The starting design was a helical minibinder directed at a DUF1307 domain-containing protein from Micrococcaceae. All structures and binding effects here were computed rather than measured, and may be mistaken.

Target sequence: MSVTRPSKKKRQLAIGTAALLLGTTLLTGCGTQAVKMVTDQNGVKSEMVLVSKGDRLIEQYGSNAIDFKKMGVTPDAIKGAIYDYQQKTNGVDGVEYRYAVNDNKALEYTEVKFEDADLAKLKELDIIQGDFTGENATDFVDLQKTIDALTKIGYTKEQ

Starting sequence: SYAEEIERLVSEAGERALLRALRALSESQYDELADALRRSRLPPETKRAVRAIIDQARRERARDDDDGGGGGGYVAPHSFQYRRLLYLLRRA

Computed backbone of the complex, before any changes:
Amino acid sequence: MSVTRPSKKKRQLAIGTAALLLGTTLLTGCGTQAVKMVTDQNGVKSEMVLVSKGDRLIEQYGSNAIDFKKMGVTPDAIKGAIYDYQQKTNGVDGVEYRYAVNDNKALEYTEVKFEDADLAKLKELDIIQGDFTGENATDFVDLQKTIDALTKIGYTKEQ
Amino acid sequence: SYAEEIERLVSEAGERALLRALRALSESQYDELADALRRSRLPPETKRAVRAIIDQARRERARDDDDGGGGGGYVAPHSFQYRRLLYLLRRA
Repeated sequence: MSVTRPSKKKRQLAIGTAALLLGTTLLTGCGTQAVKMVTDQNGVKSEMVLVSKGDRLIEQYGSNAIDFKKMGVTPDAIKGAIYDYQQKTNGVDGVEYRYAVNDNKALEYTEVKFEDADLAKLKELDIIQGDFTGENATDFVDLQKTIDALTKIGYTKEQ
Repeated sequence: SYAEEIERLVSEAGERALLRALRALSESQYDELADALRRSRLPPETKRAVRAIIDQARRERARDDDDGGGGGGYVAPHSFQYRRLLYLLRRA
């Protein structure tokens, strides 16, 4: 009587929650899923979190960590590419872009909320690819197609 | 210089990584790179090397795109190196 065991139900829930967080799909809530894709190549560490309801992406969060010394470059072209992207994305519905730059590195963060965006506009900006106008237009961005496309350029799922 | 950075990207040590980074661009993105390269003041040998990599990436993209029927779109899988290359070419 002096020692009570913790509930098996409570421990099983905790273990199950932790296991789901370590899997290839991160559960962010009932009916939604998240997949994290990563790559670390050529002095750029990139992450992309893909949030979906079923196969339909609803949000995307991207980051780039750019190390100038590992790339063996001067920062001018890096800063220029960042400035161009800031101009490109500024004021675009459903898109947020932020960055920080010093003499040694740059950090970029991009957020896309597909339900707030005009998909044809996102294609015009080369944020997405596909047929979003015309007779056979699609109205969504596909999770698995996105995973496949990222894999082709060296991303892997983080488990 | 920008030309020297481009030459490193297309060097033996860098070209494989650049090819991978350019592999999944749209046709309009390939056209944009080609136009920037054509307008650049790079040496002819450097232009040929960059062109060869763009053309190879475009060919590999075309092979990969063969089963893109049905379903939705997808997030454009381009790397920061594409954006950097475009910037460099426009300024070289």

The binder laid a long loop across the target, with G73, Y74 and A76 making backbone hydrogen bonds and P77 resting against target A149, L150 and I153. Its last helix set F80, R84 and Y87 against a largely nonpolar surface around target I66, M71, A77 and I78, while its first helix reached target T74 through E5. Each trial was built on, and compared with, the best design so far, called the parent sequence.

## Trial 1: positions 24, 26 and 77

Swapping A to S at position 24, S to P at 26 and P to N at 77 made the modelled interface deteriorate. Binder P26 settled against target D126 and Q129, but S24 lost the backbone hydrogen bond to Q129. N77 kept target I153 while giving up A149 and L150, so a polar amide may have suited this nonpolar patch less well than the proline ring.

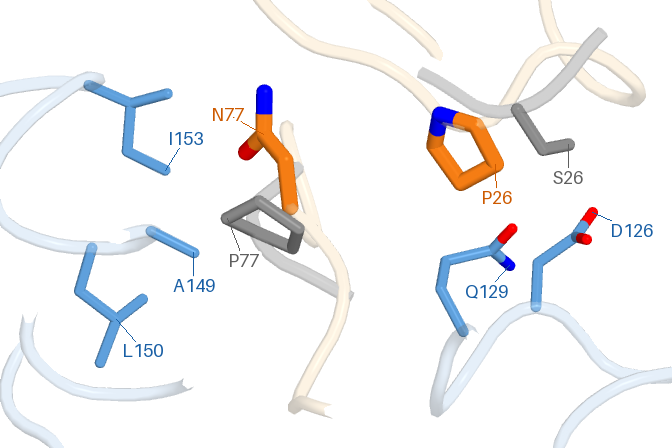
Swaps P to N at 77 and S to P at 26 near target D126, Q129, A149, L150 and I153, with old side chains gray, new ones orange and target residues blue. Only one of the repeated predictions is pictured each time, with dashes for its possible hydrogen bonds; the text follows the consensus of the predictions, so the two can differ.

## Trial 2: positions 5, 72 and 76

With E to S at position 5, G to E at 72 and A to K at 76, the modelled interface deteriorated sharply. The short S5 lost its hold on target V73 and T74, and E72 brought a negative charge close to target D142. These costs, or lost hydrogen bonds from binder A24 and R61 to target Q129, probably outweighed the new salt bridge between K76 and target D126.

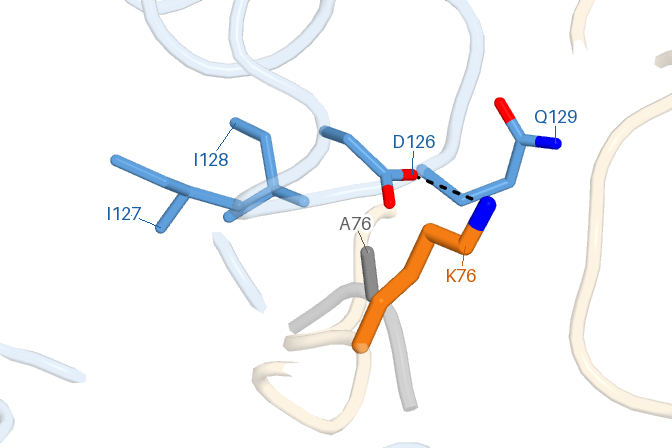
A to K at 76, beside target D126, I127, I128 and Q129.

## Trial 3: positions 76, 84 and 87

The modelled interface improved after swaps of A to P at position 76, R to L at 84 and Y to W at 87. Proline, lacking a backbone NH, gave up the hydrogen bond to target I127 but still lay against I127, I128 and Q129. L84 kept target M71, V73 and I78 and added A77, plausibly suiting these nonpolar neighbours better than a charged arginine. W87 covered target A77 and G80 as tyrosine had. The swaps were carried forward together, and none could be credited alone.

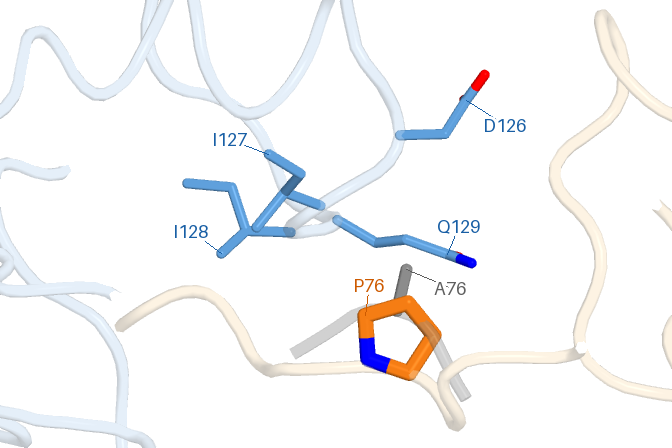
A to P at 76, beside target D126, I127, I128 and Q129.

## Trial 4: positions 5 and 83

Changing E to R at position 5 and R to H at 83 caused the modelled interface to deteriorate. R5 formed a salt bridge with target D76, but lost close contact with V73 and the hydrogen bond to the T74 backbone. H83 stayed against target Y85 without arginine's salt bridge to E108. Either loss could have contributed.

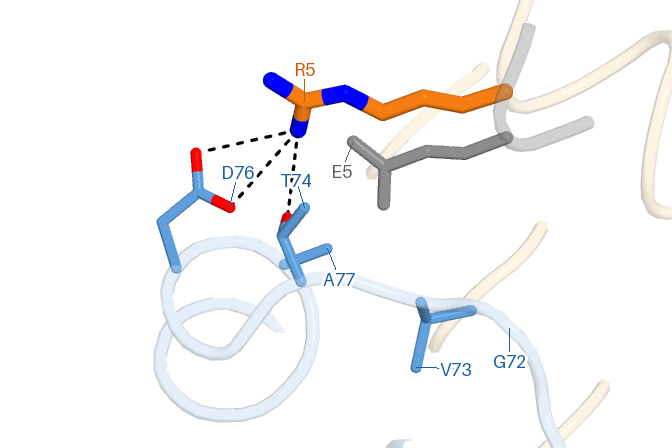
E to R at 5, near target V73, T74, D76 and A77.

## Trial 5: positions 5, 26 and 71

After E to L at position 5, S to Y at 26 and G to E at 71, the modelled interface deteriorated. Y26 added a hydrogen bond to target Q129, and E71 reached target F140. Leucine, however, could not reproduce glutamate's hydrogen bonds to target T74 and only grazed the surface. Together with the serine and arginine variants, this suggested that glutamate suited the position.

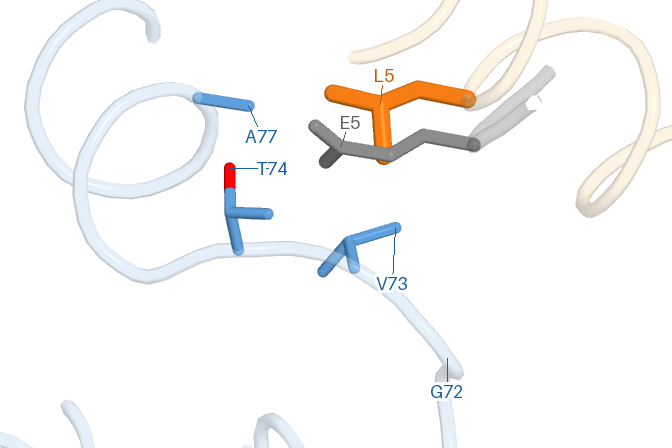
E to L at 5, near target G72, V73, T74 and A77.

## Trial 6: positions 71 and 78

Swapping G to H at position 71 and H to L at 78 left the modelled interface essentially unchanged. H71 met target T138 from the binder's long loop. Further along, L78 exchanged contact with target M48 and a hydrogen bond to Q60 for contact with Y85 and E108, keeping the backbone bond to N64. The trade appeared roughly even, and the parent sequence was retained.

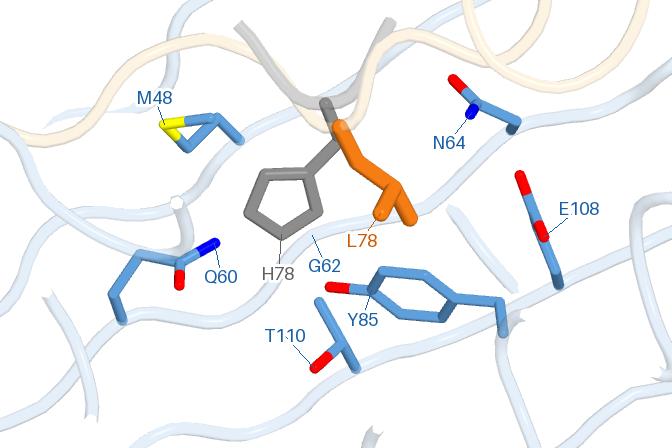
H to L at 78, among target M48, Q60, N64, Y85, E108 and T110.

## Trial 7: positions 83 and 91

The swaps R to Q at position 83 and R to L at 91 brought a large deterioration in the modelled interface. Neutral Q83 still touched target Y85 but lost the salt bridge to E108, and binder H78 lost target M48 and Q60. Position 91, late in the last helix, made no lasting contact with either side chain. The contacts did not clearly explain so large an effect.

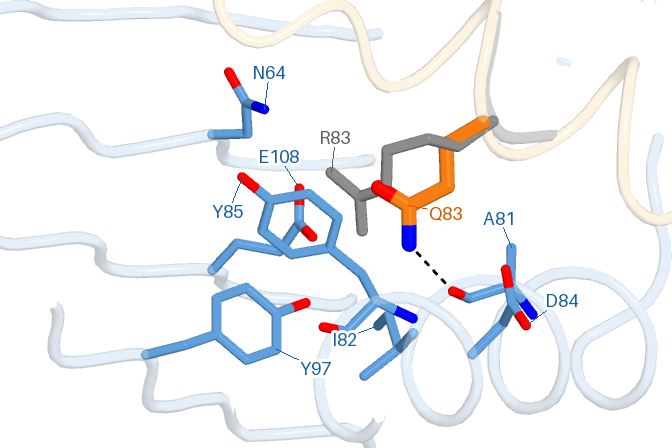
R to Q at 83, near target A81, Y85 and E108.

## Trial 8: positions 8, 61 and 83

With R to H at position 8, R to K at 61 and R to M at 83, the modelled interface held steady. H8 lost a hydrogen bond to the backbone of target G72, while K61 preserved the one to target Q129. M83 lay against target A81 and Y85, and binder H78 now bonded to target E108. The salt bridge thus seemed dispensable here, perhaps offset by nonpolar contact. The parent sequence stayed.

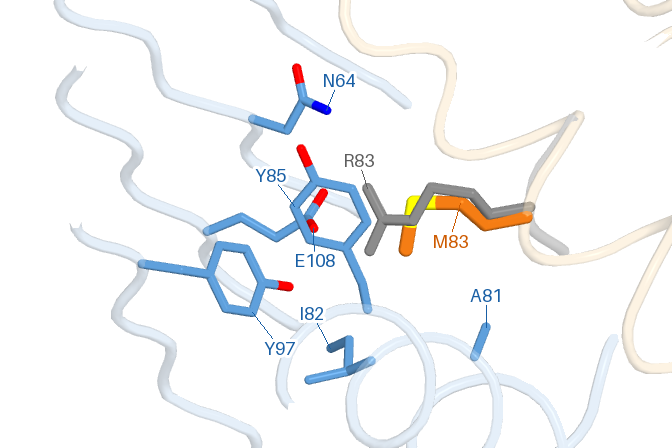
R to M at 83, near target A81, Y85 and E108.

## Trial 9: positions 13 and 20

The modelled interface was little altered by A to R at position 13 and R to L at 20. R13 reached from a loop to hydrogen-bond with the backbone of target K70, while L20, in the second helix, touched target I153 instead of Q41. These contacts brought no net predicted benefit, and neither swap was kept.

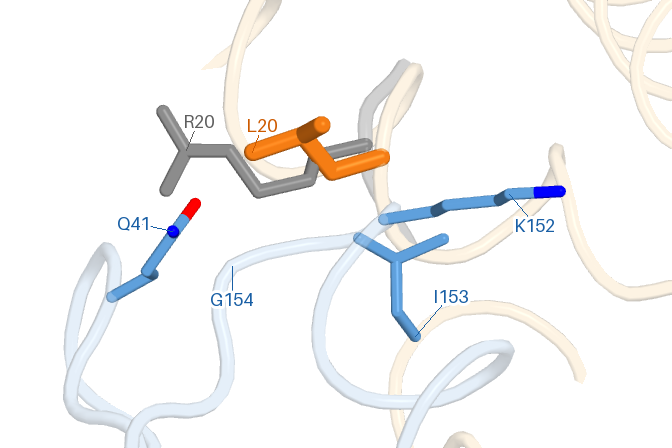
R to L at 20, near target Q41 and I153.

## Trial 10: positions 24 and 74

Swapping A to L at position 24 and Y to F at 74 improved the modelled interface. L24 kept its backbone hydrogen bond to target Q129 and extended to A149 and I153, probably burying more of that nonpolar patch. F74 lost the hydroxyl's bond to target Q129 but preserved the backbone pairing and the ring's seat against K145, T146 and A149. Both swaps entered the parent sequence, their separate contributions unresolved.

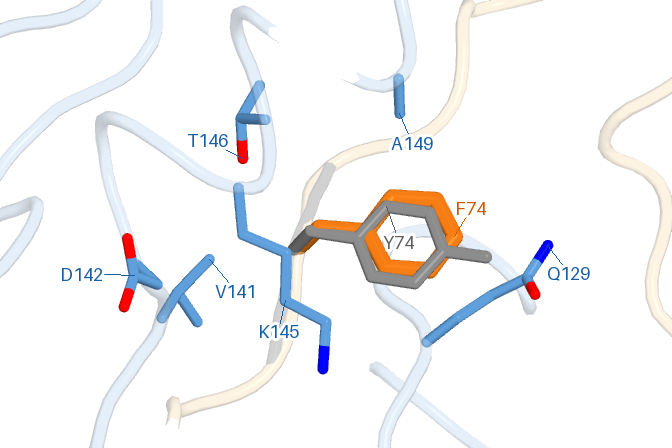
Y to F at 74, beside target Q129, K145, T146 and A149.

## Trial 11: positions 29, 74 and 83

On swapping Q to R at position 29, F to Y at 74 and R to K at 83, the modelled interface deteriorated severely. The binder could no longer be placed reliably, so its contacts offered no explanation. In the parent sequence, Q29 had touched target D126 and R83 had paired with target E108. Tyrosine had been accommodated at 74 earlier, making its return an unlikely sole cause.

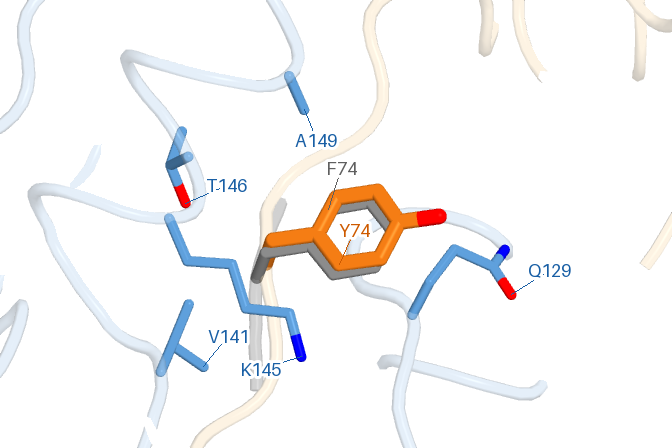
F to Y at 74, with target Q129, K145, T146 and A149.

## Trial 12: positions 80, 83 and 87

Swaps of F to M at position 80, R to L at 83 and W to N at 87 made no appreciable difference to the modelled interface. Flexible M80 still reached target I66, I78 and A81, and L83, like methionine before it, touched target A81 and Y85. N87 traded contact with target A77 for a hydrogen bond to D84. The last helix apparently tolerated this combination, but the parent sequence was kept.

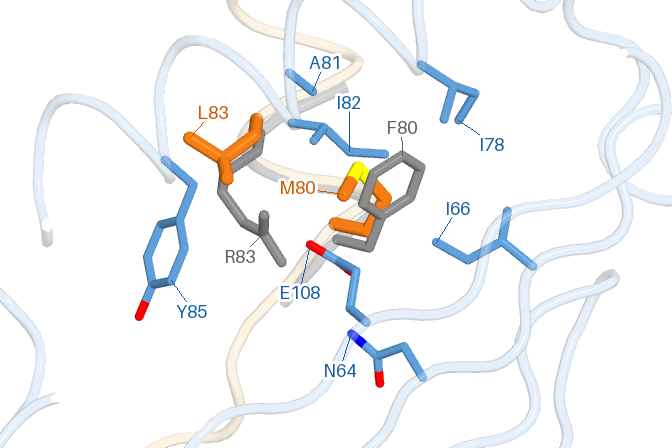
F to M at 80 and R to L at 83, near target I66, I78, A81, Y85 and E108.

## Trial 13: positions 64, 77 and 80

The modelled interface deteriorated with D to R at position 64, P to E at 77 and F to L at 80. Position 64 only brushed target K152 before and after. E77 put a charge beside target I153 and, like asparagine, lost L150. L80 kept target I66 but met V44 and M71 instead of I78, A81 and E108. Poorer filling of either site could account for the result.

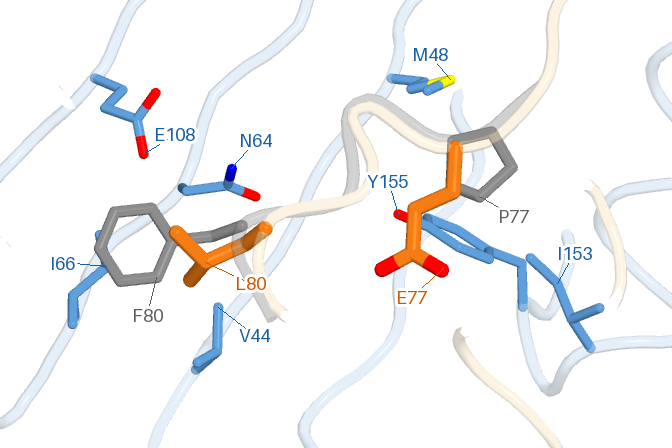
F to L at 80 and P to E at 77, near target V44, I66, I153 and Y155.

## Trial 14: positions 14 and 24

Changing G to L at position 14 and L to I at 24 led the modelled interface to deteriorate. L14, in the second helix, gained contact with target N42. I24 retained target Q129 and I153 but lost A149, perhaps because isoleucine branches closer to the backbone than leucine. A cost from replacing the glycine could not be excluded.

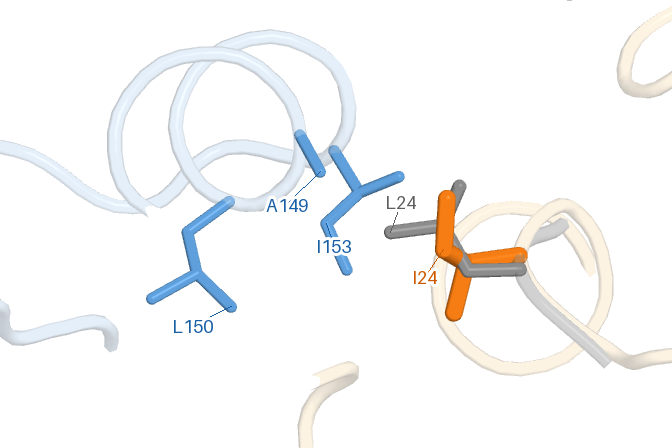
L to I at 24, beside target A149, L150 and I153.

## Trial 15: positions 25 and 80

With L to F at position 25 and F to V at 80, the modelled interface deteriorated. Loop position 25 only skimmed target Q129 with either residue. V80, much like leucine, touched target V44, N64, I66 and M71 but lost I78 and A81. Since phenylalanine and methionine both reached that pair, side-chain length probably mattered.

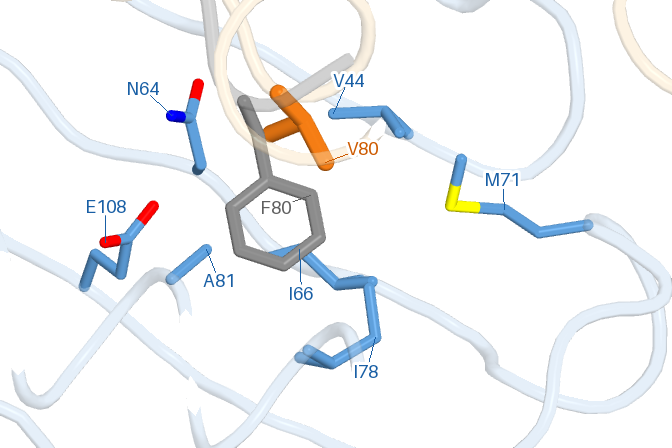
F to V at 80, among target V44, I66, M71, I78 and A81.

## The resulting design and the target's preferences

The best design was that of trial 10, whose modelled interface was confidently placed and improved on the start. It carried L24, F74, P76, L84 and W87.

Final sequence: SYAEEIERLVSEAGERALLRALRLLSESQYDELADALRRSRLPPETKRAVRAIIDQARRERARDDDDGGGGGGFVPPHSFQYRLLLWLLRRA

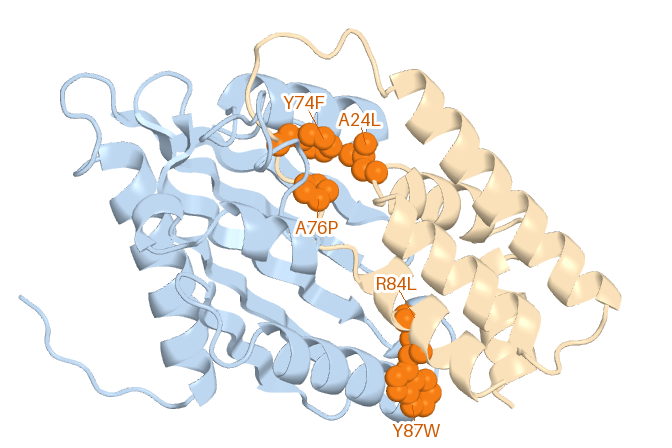
The whole final complex, with the target pale blue, the binder pale orange and side chains differing from the start as orange spheres.

Because swaps came in groups, preferences at single positions remained inferences. The predictions favored a binder loop anchored by backbone hydrogen bonds at 73 and 74, with an aromatic ring at 74 and prolines at 76 and 77. Leucine at 24 helped P77 cover the nonpolar patch around target A149, L150 and I153. In the last helix, they favored phenylalanine or methionine at 80, long enough to reach target I78 and A81, and leucine at 84. Position 83 accepted arginine, methionine or leucine, and 87 tryptophan or asparagine. In the first helix, glutamate at 5 suited target T74.

The predictions argued against polar residues at 77, shorter branched ones at 80, serine or isoleucine at 24, histidine, glutamine or lysine at 83, and a negative charge near target D142. Overall, they favored well-fitted nonpolar contact over added salt bridges.